The target is shikimate kinase from an Acidobacteriota bacterium, possibly a single domain of the protein. Its site combines helices and loops, with hydrophobic patches set among charged side chains.

Target sequence: MTTTKLYLVGFMAAGKSTLAHALASTLRWNAVDTDALVEERQGASIAEIFATHGEAAFRAAERTALEELAPRQQLVVATGGGLYVDPENRALIDRDGVAIWLDVSLKRIIERLPRDGRRPLAADRVGLERLYEARKSAYRQAHLRLDADAAGPDELVERVHEWLGRQPQTK

The binder is a nanobody with this starting sequence: EVQLVESGGGQVETGGSLRLSCQASGSFFSNYPTAWFRQRPGKEREFVATIKPGDGSTTYGSSVKGRFTISRDNAKSTVYLQMNSLKPEDTAVYYCYALLEEFQSWGQGTQVTVSS

The predicted pose of the binder on its target:
Amino acid sequence: MTTTKLYLVGFMAAGKSTLAHALASTLRWNAVDTDALVEERQGASIAEIFATHGEAAFRAAERTALEELAPRQQLVVATGGGLYVDPENRALIDRDGVAIWLDVSLKRIIERLPRDGRRPLAADRVGLERLYEARKSAYRQAHLRLDADAAGPDELVERVHEWLGRQPQTK
Amino acid sequence: EVQLVESGGGQVETGGSLRLSCQASGSFFSNYPTAWFRQRPGKEREFVATIKPGDGSTTYGSSVKGRFTISRDNAKSTVYLQMNSLKPEDTAVYYCYALLEEFQSWGQGTQVTVSS
């Protein structure tokens, strides 16, 4: 096994951070969250960065955080939902490690969002659907897809270990 | 998109207190990182406080830390800013802000005036 870095990609609320910690535990590696790393390096929350400096500044900080991870090893990296969408970030990840798409249907993502006893309005759902579909084409480029609609973290960890144990196969 | 409406501004003497409210419309309010910003006369808009949806962690601008408290009530779709020990330098228009992924929303602002 020569793989020393796993990148979890996928839509918001897909459970990337939970899976990253579970995988890191079983591999005896460390878990890192790119959104947390951006906030630590910038000394500001993502909301503050967007509001003060705009989305382009956040995406630049996100790229810098990704580049900081390049010399590190034995990591499971939970990525922000928009990170793998950028082709340059995707190329960096694909050179540096293995990308794993945590594939959760939008229906299940909506069910997982914190609730205040209300369902999403139709207009809010349309916006989420458009974003979800727009990002899905990028996530499909990951090396491994995990169908996580019904699976818990323990089962997903086992699937990743099984896939890693088989090693790269002829395409 | 979330619509945000601020209230609770007004005039208060130095050393006084005010509580600002930001009422949100829209579904996913409990999932939005939310923040307060302010614009003092002749100055650029500056960060005041933020609160995250998950663990409720907060961060404050250095000029207000220890005097202001941000909080949220998800059942009411409302974010609050409790402003204590107010100074003339706190005179500003206060704006509520919410971010979900790349979707941003700003309120219209509410005026706070702190007299000497």

All structures and mutation effects here come from computational prediction, not measurement. Numbering runs sequentially along each chain, without an antibody scheme. Each candidate mutates the best binder so far, called the parent sequence, and is compared with it.

## Candidate 1

Problem: How does P33E/F103L, spanning CDR1 and CDR3, affect predicted binding?

Solution: It improves greatly, and this becomes the parent sequence. Binder Pro33 only grazes target Ala47, whereas Glu33 rests against it and hydrogen-bonds to its backbone and to target Ser45. These bonds may outweigh repulsion from nearby target Glu39. Binder residue 103 moves from target Leu131 to Gly127 and Leu128. Either mutation could contribute.

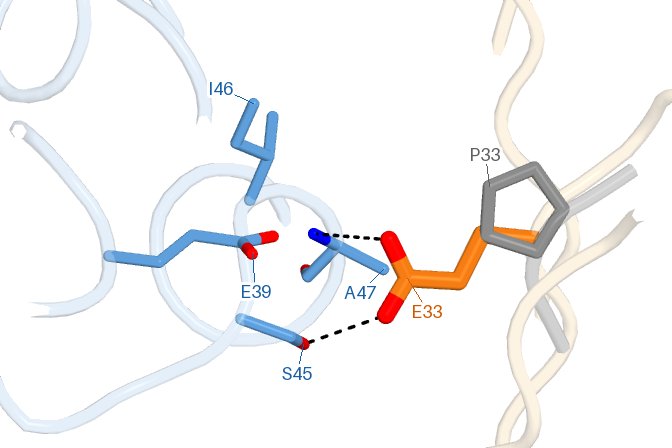
P33E, with the old side chain gray, the new one orange, and target Glu39, Ser45 and Ala47 blue. The close-ups each come from a single predicted structure, whose polar contacts are dashed; a bond that most other predictions lack is treated as absent in the text.

## Candidate 2

Problem: What follows from S30G/L99F/E101D?

Solution: Predicted binding is essentially unchanged, so the parent sequence stays. Binder Phe99 covers target Ile46, Ala47 and Phe50 as leucine does, and Asp101 keeps the salt bridge to target Arg135. Binder Ser30 has little contact to lose. Preserved chemistry probably explains the tolerance.

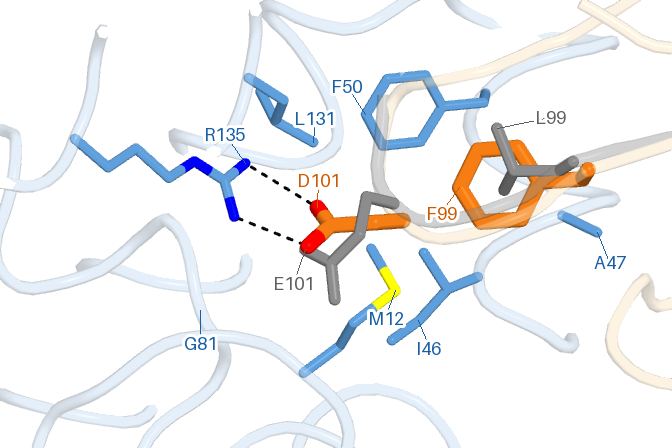
E101D and L99F with target Ile46, Phe50 and Arg135.

## Candidate 3

Problem: Where does F28R/E101M/L103Y rank?

Solution: Far lower. Binder Phe28 nestles among target Ile110, Leu113 and Leu128, while Arg28 makes only a backbone hydrogen bond to target Asp116. Binder Met101 forfeits the salt bridge to target Arg135, and Tyr103 shifts to target Leu131. Lost hydrophobic packing and lost charge pairing are both plausible costs.

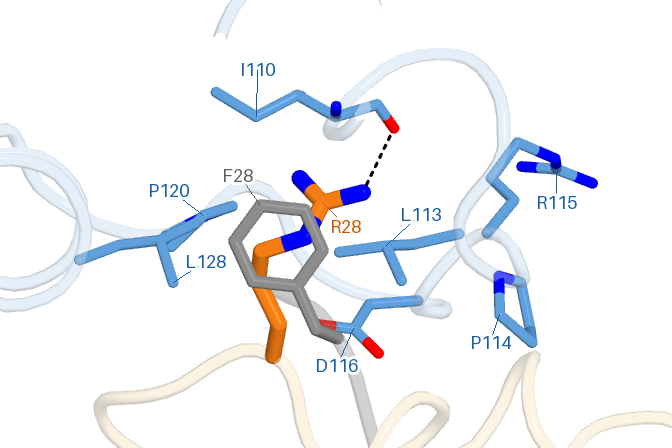
F28R with target Ile110, Leu113, Asp116 and Leu128.

## Candidate 4

Problem: Does the calculation favor F29N/E33A/L103Y?

Solution: It is strongly disfavored. Binder Ala33 cannot reproduce glutamate's hydrogen bonds to target Ser45 and Ala47, and Asn29 has no stable contact. Binder Tyr103 gains a bond to the target's Gly127 backbone, but the whole nanobody shifts, making blame hard to assign.

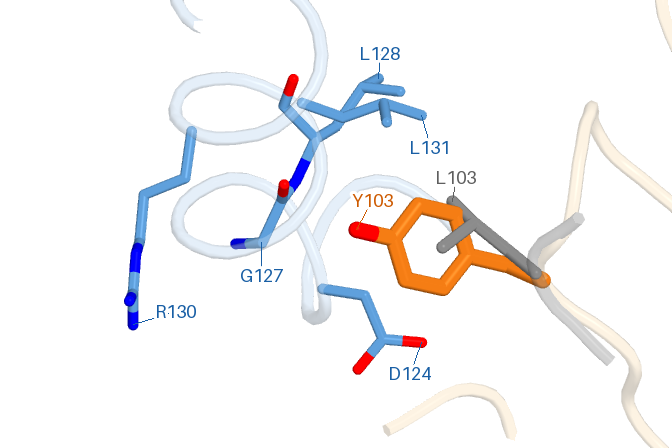
L103Y with target Gly127, Leu128 and Leu131.

## Candidate 5

Problem: What happens to predicted affinity with F29Y/Y97W/Q104K?

Solution: It falls sharply. Binder Trp97 retains tyrosine's contacts with target Ala47 and Ala51 and adds Phe50. The binder's Tyr29 backbone bonds to target Asp116, while residue 104 remains peripheral. These contacts do not explain the drop, though binder Glu33 loses its bond to target Ala47, perhaps disturbed by the bulkier tryptophan.

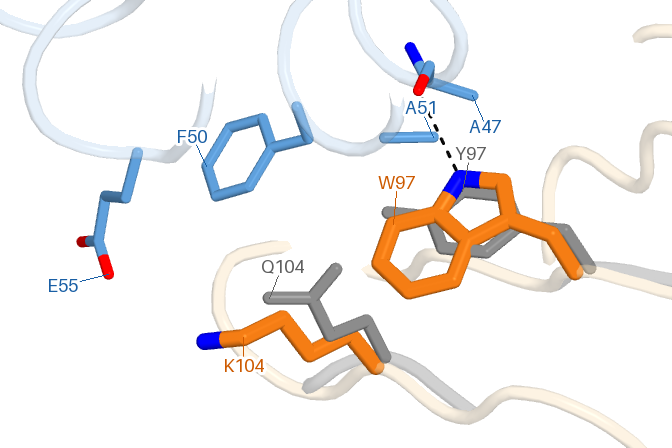
Y97W and Q104K with target Ala47, Phe50, Ala51 and Glu55.

## Candidate 6

Problem: Is S27I/Y97L expected to be a stronger or weaker binder?

Solution: It is expected to be much weaker. Binder Ile27 touches target Asp124 without serine's backbone hydrogen bond. Binder Leu97 scarcely reaches target Ala47 and Ala51, suggesting that tyrosine's flat ring better covers these small helix residues.

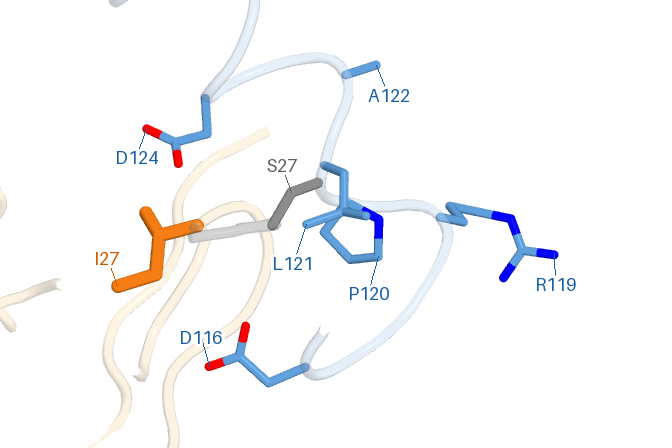
S27I with target Pro120 and Asp124.

## Candidate 7

Problem: How does F28Y/E33P/T34V compare with the parent sequence?

Solution: Predicted binding is greatly reduced. Restoring binder Pro33 removes the hydrogen bonds to target Ser45 and Ala47, a likely cost. Binder Tyr28 keeps only target Ile110 and Leu113 from phenylalanine's partners, and binder residue 34 makes no lasting contact either way.

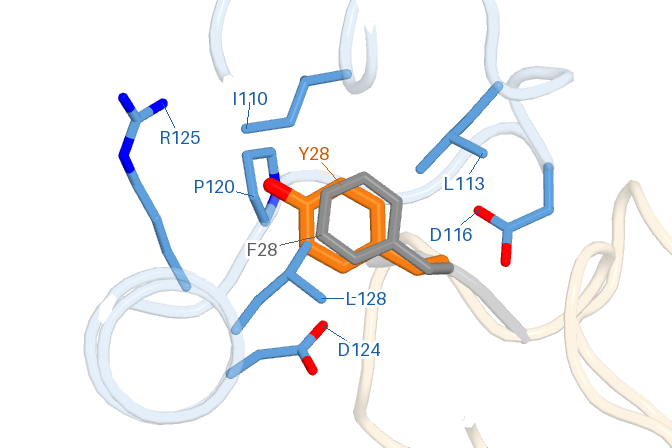
F28Y with target Ile110, Leu113 and Leu128.

## Candidate 8

Problem: What is the effect of S27K/E33F?

Solution: The candidate ranks far lower. Binder Phe33 lies against target Ala47 but lacks glutamate's hydrogen bonds, so packing alone seems insufficient there. Binder Lys27 keeps the backbone bond to target Asp124 while bringing a potentially repulsive positive charge beside target Arg115.

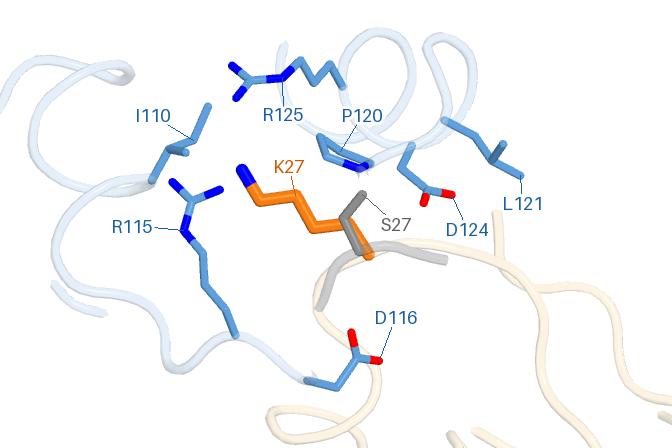
S27K with target Arg115, Pro120 and Asp124.

## Candidate 9

Problem: How does predicted affinity respond to Y32K/E102D?

Solution: It falls. Binder Asp102 preserves the salt bridges to target Arg59 and Arg135 but loses glutamate's contact with target Phe50 and Leu131, so length may matter alongside charge. Binder Lys32, like tyrosine, merely brushes target Asp124.

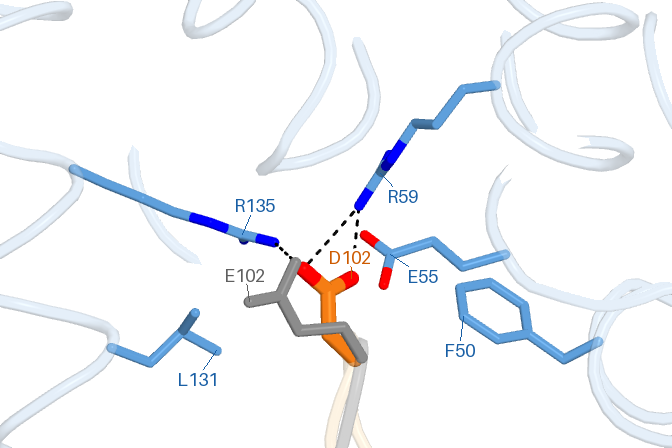
E102D with target Phe50, Arg59, Leu131 and Arg135.

## Candidate 10

Problem: How does the calculation treat G26E/S27D/Y32R?

Solution: It disfavors the candidate. Binder Arg32 gains a salt bridge to target Asp124, and Glu26 meets target Leu121. However, binder residues 27 and 28 lose their backbone bonds to that aspartate, and Phe28 leaves target Leu113 and Arg125. The new contacts apparently cannot offset a less well seated CDR1.

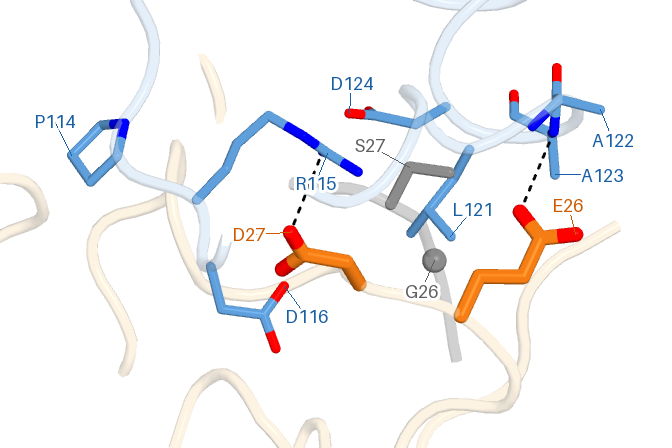
S27D and G26E with target Arg115, Leu121 and Asp124.

## Candidate 11

Problem: What does Y32K/L99G do?

Solution: Predicted affinity drops steeply. Neither new residue holds a target contact, and binder Gly99 abandons leucine's hydrophobic patch on target Ile46, Ala47 and Phe50. Candidate 9 shares Y32K and suffers less, suggesting that removing this side chain is costly.

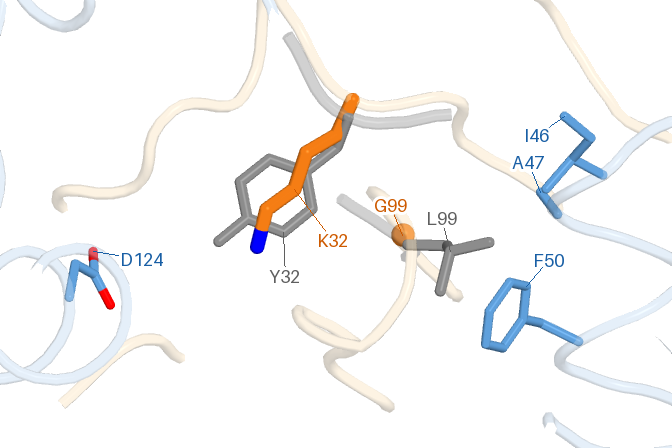
L99G and Y32K with target Ile46, Ala47, Phe50 and Asp124.

## Candidate 12

Problem: Where does F28Y/S30A/T34V rank?

Solution: It ranks higher and becomes the parent sequence. Binder Tyr28 gives up target Leu128 but adds packing against Pro120 and Asp124. Binder Ala30 settles onto target Pro114, which serine only skims, and its backbone bonds to target Asp116. Binder Val34 has no steady contact, while the Ala24 and Gly26 backbones gain bonds to target Arg118. Candidate 7 also carries F28Y/T34V, so the contrast points to binder Ala30, Glu33 or both.

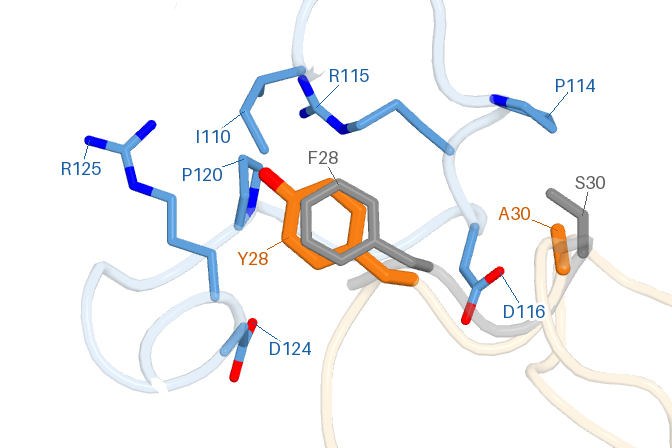
F28Y and S30A with target Pro114, Asp116, Pro120 and Asp124.

## Candidate 13

Problem: What is expected of G26Y/A30K?

Solution: A much weaker binder is predicted. Binder Tyr26 leans on target Asp124, but the backbone bonds from binder residues 24 and 26 to target Arg118 disappear. Binder Lys30 keeps target Pro114 and loses Asp116. Larger side chains may keep CDR1's backbone from fitting this target loop.

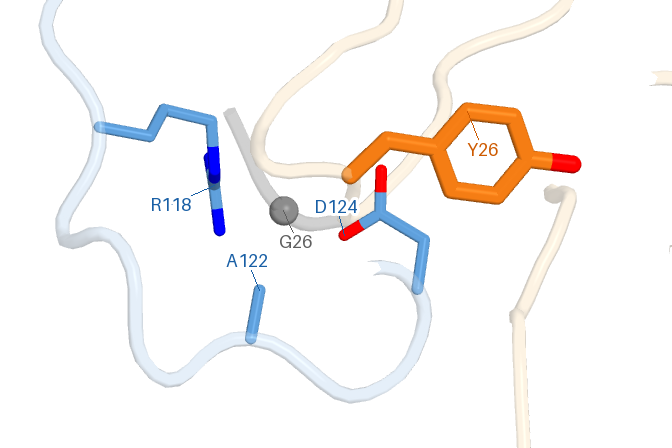
G26Y with target Arg118, Ala122 and Asp124.

## Candidate 14

Problem: How does F29Y/N31S fare?

Solution: It ranks about level, and the parent sequence is retained. Binder residue 29 bonds to target Asp116 through its backbone with either ring. Binder Ser31 loses asparagine's packing against target Leu113 and Pro114 and its hydrogen bond to the latter. New contacts from binder Ser27 and Tyr28 may compensate.

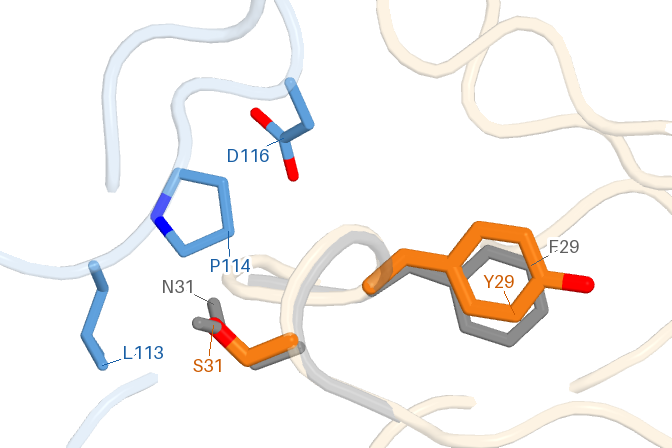
N31S and F29Y with target Leu113, Pro114 and Asp116.

## Candidate 15

Problem: What does A30G/E33P do to predicted binding?

Solution: It is greatly reduced. Binder Gly30 loosens contact with target Pro114 and loses the bond to Asp116, while binder Pro33 again sacrifices the bonds to target Ser45 and Ala47. Both losses could matter.

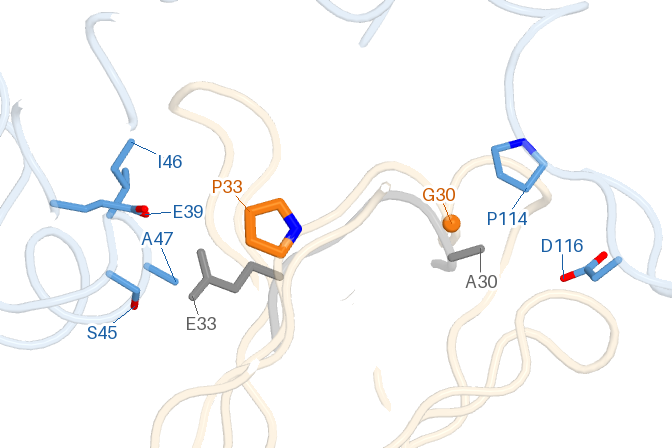
E33P and A30G with target Ser45, Ala47, Pro114 and Asp116.

## What the target wants

The best design is candidate 12, carrying F28Y/S30A/P33E/T34V/F103L relative to the start. It ranks far above the starting nanobody, and its interface is confidently predicted.

Final sequence: EVQLVESGGGQVETGGSLRLSCQASGSYFANYEVAWFRQRPGKEREFVATIKPGDGSTTYGSSVKGRFTISRDNAKSTVYLQMNSLKPEDTAVYYCYALLEELQSWGQGTQVTVSS

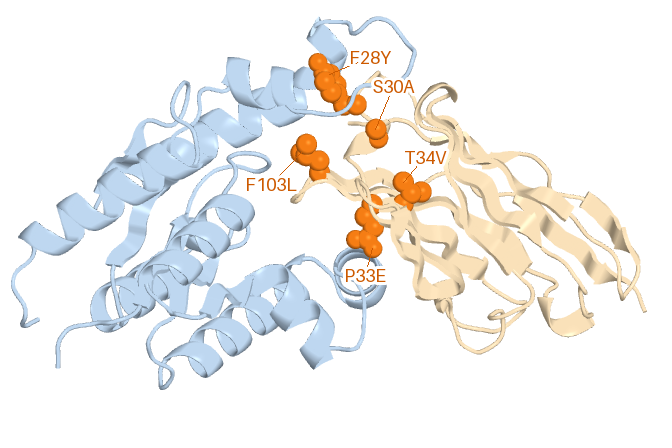
The final complex, with the target pale blue, the binder pale orange and the mutated side chains as orange spheres.

In the binder's CDR1, the predictions favor Glu33, hydrogen-bonded to target Ser45 and Ala47. Every candidate replacing it ranks far lower, although none changes it alone. They also favor an aromatic residue 28 against target Ile110 and Leu113, and small residues at binder positions 26, 27 and 30, whose backbones bond to target Asp116, Arg118 and Asp124.

In CDR3, they favor Tyr97 over target Ala47 and Ala51, leucine or phenylalanine at 99 against target Ile46 and Phe50, and Leu103 beside target Leu128. Acidic binder residues 101 and 102 pair with target Arg135, with either acid apparently tolerated at 101 and glutamate preferred at 102.

Disfavored combinations put bulk at binder positions 26, 27 or 30, place charge at 28, replace Tyr97 or strip the side chain from 99. Because these mutations come in groups, each individual preference remains an inference.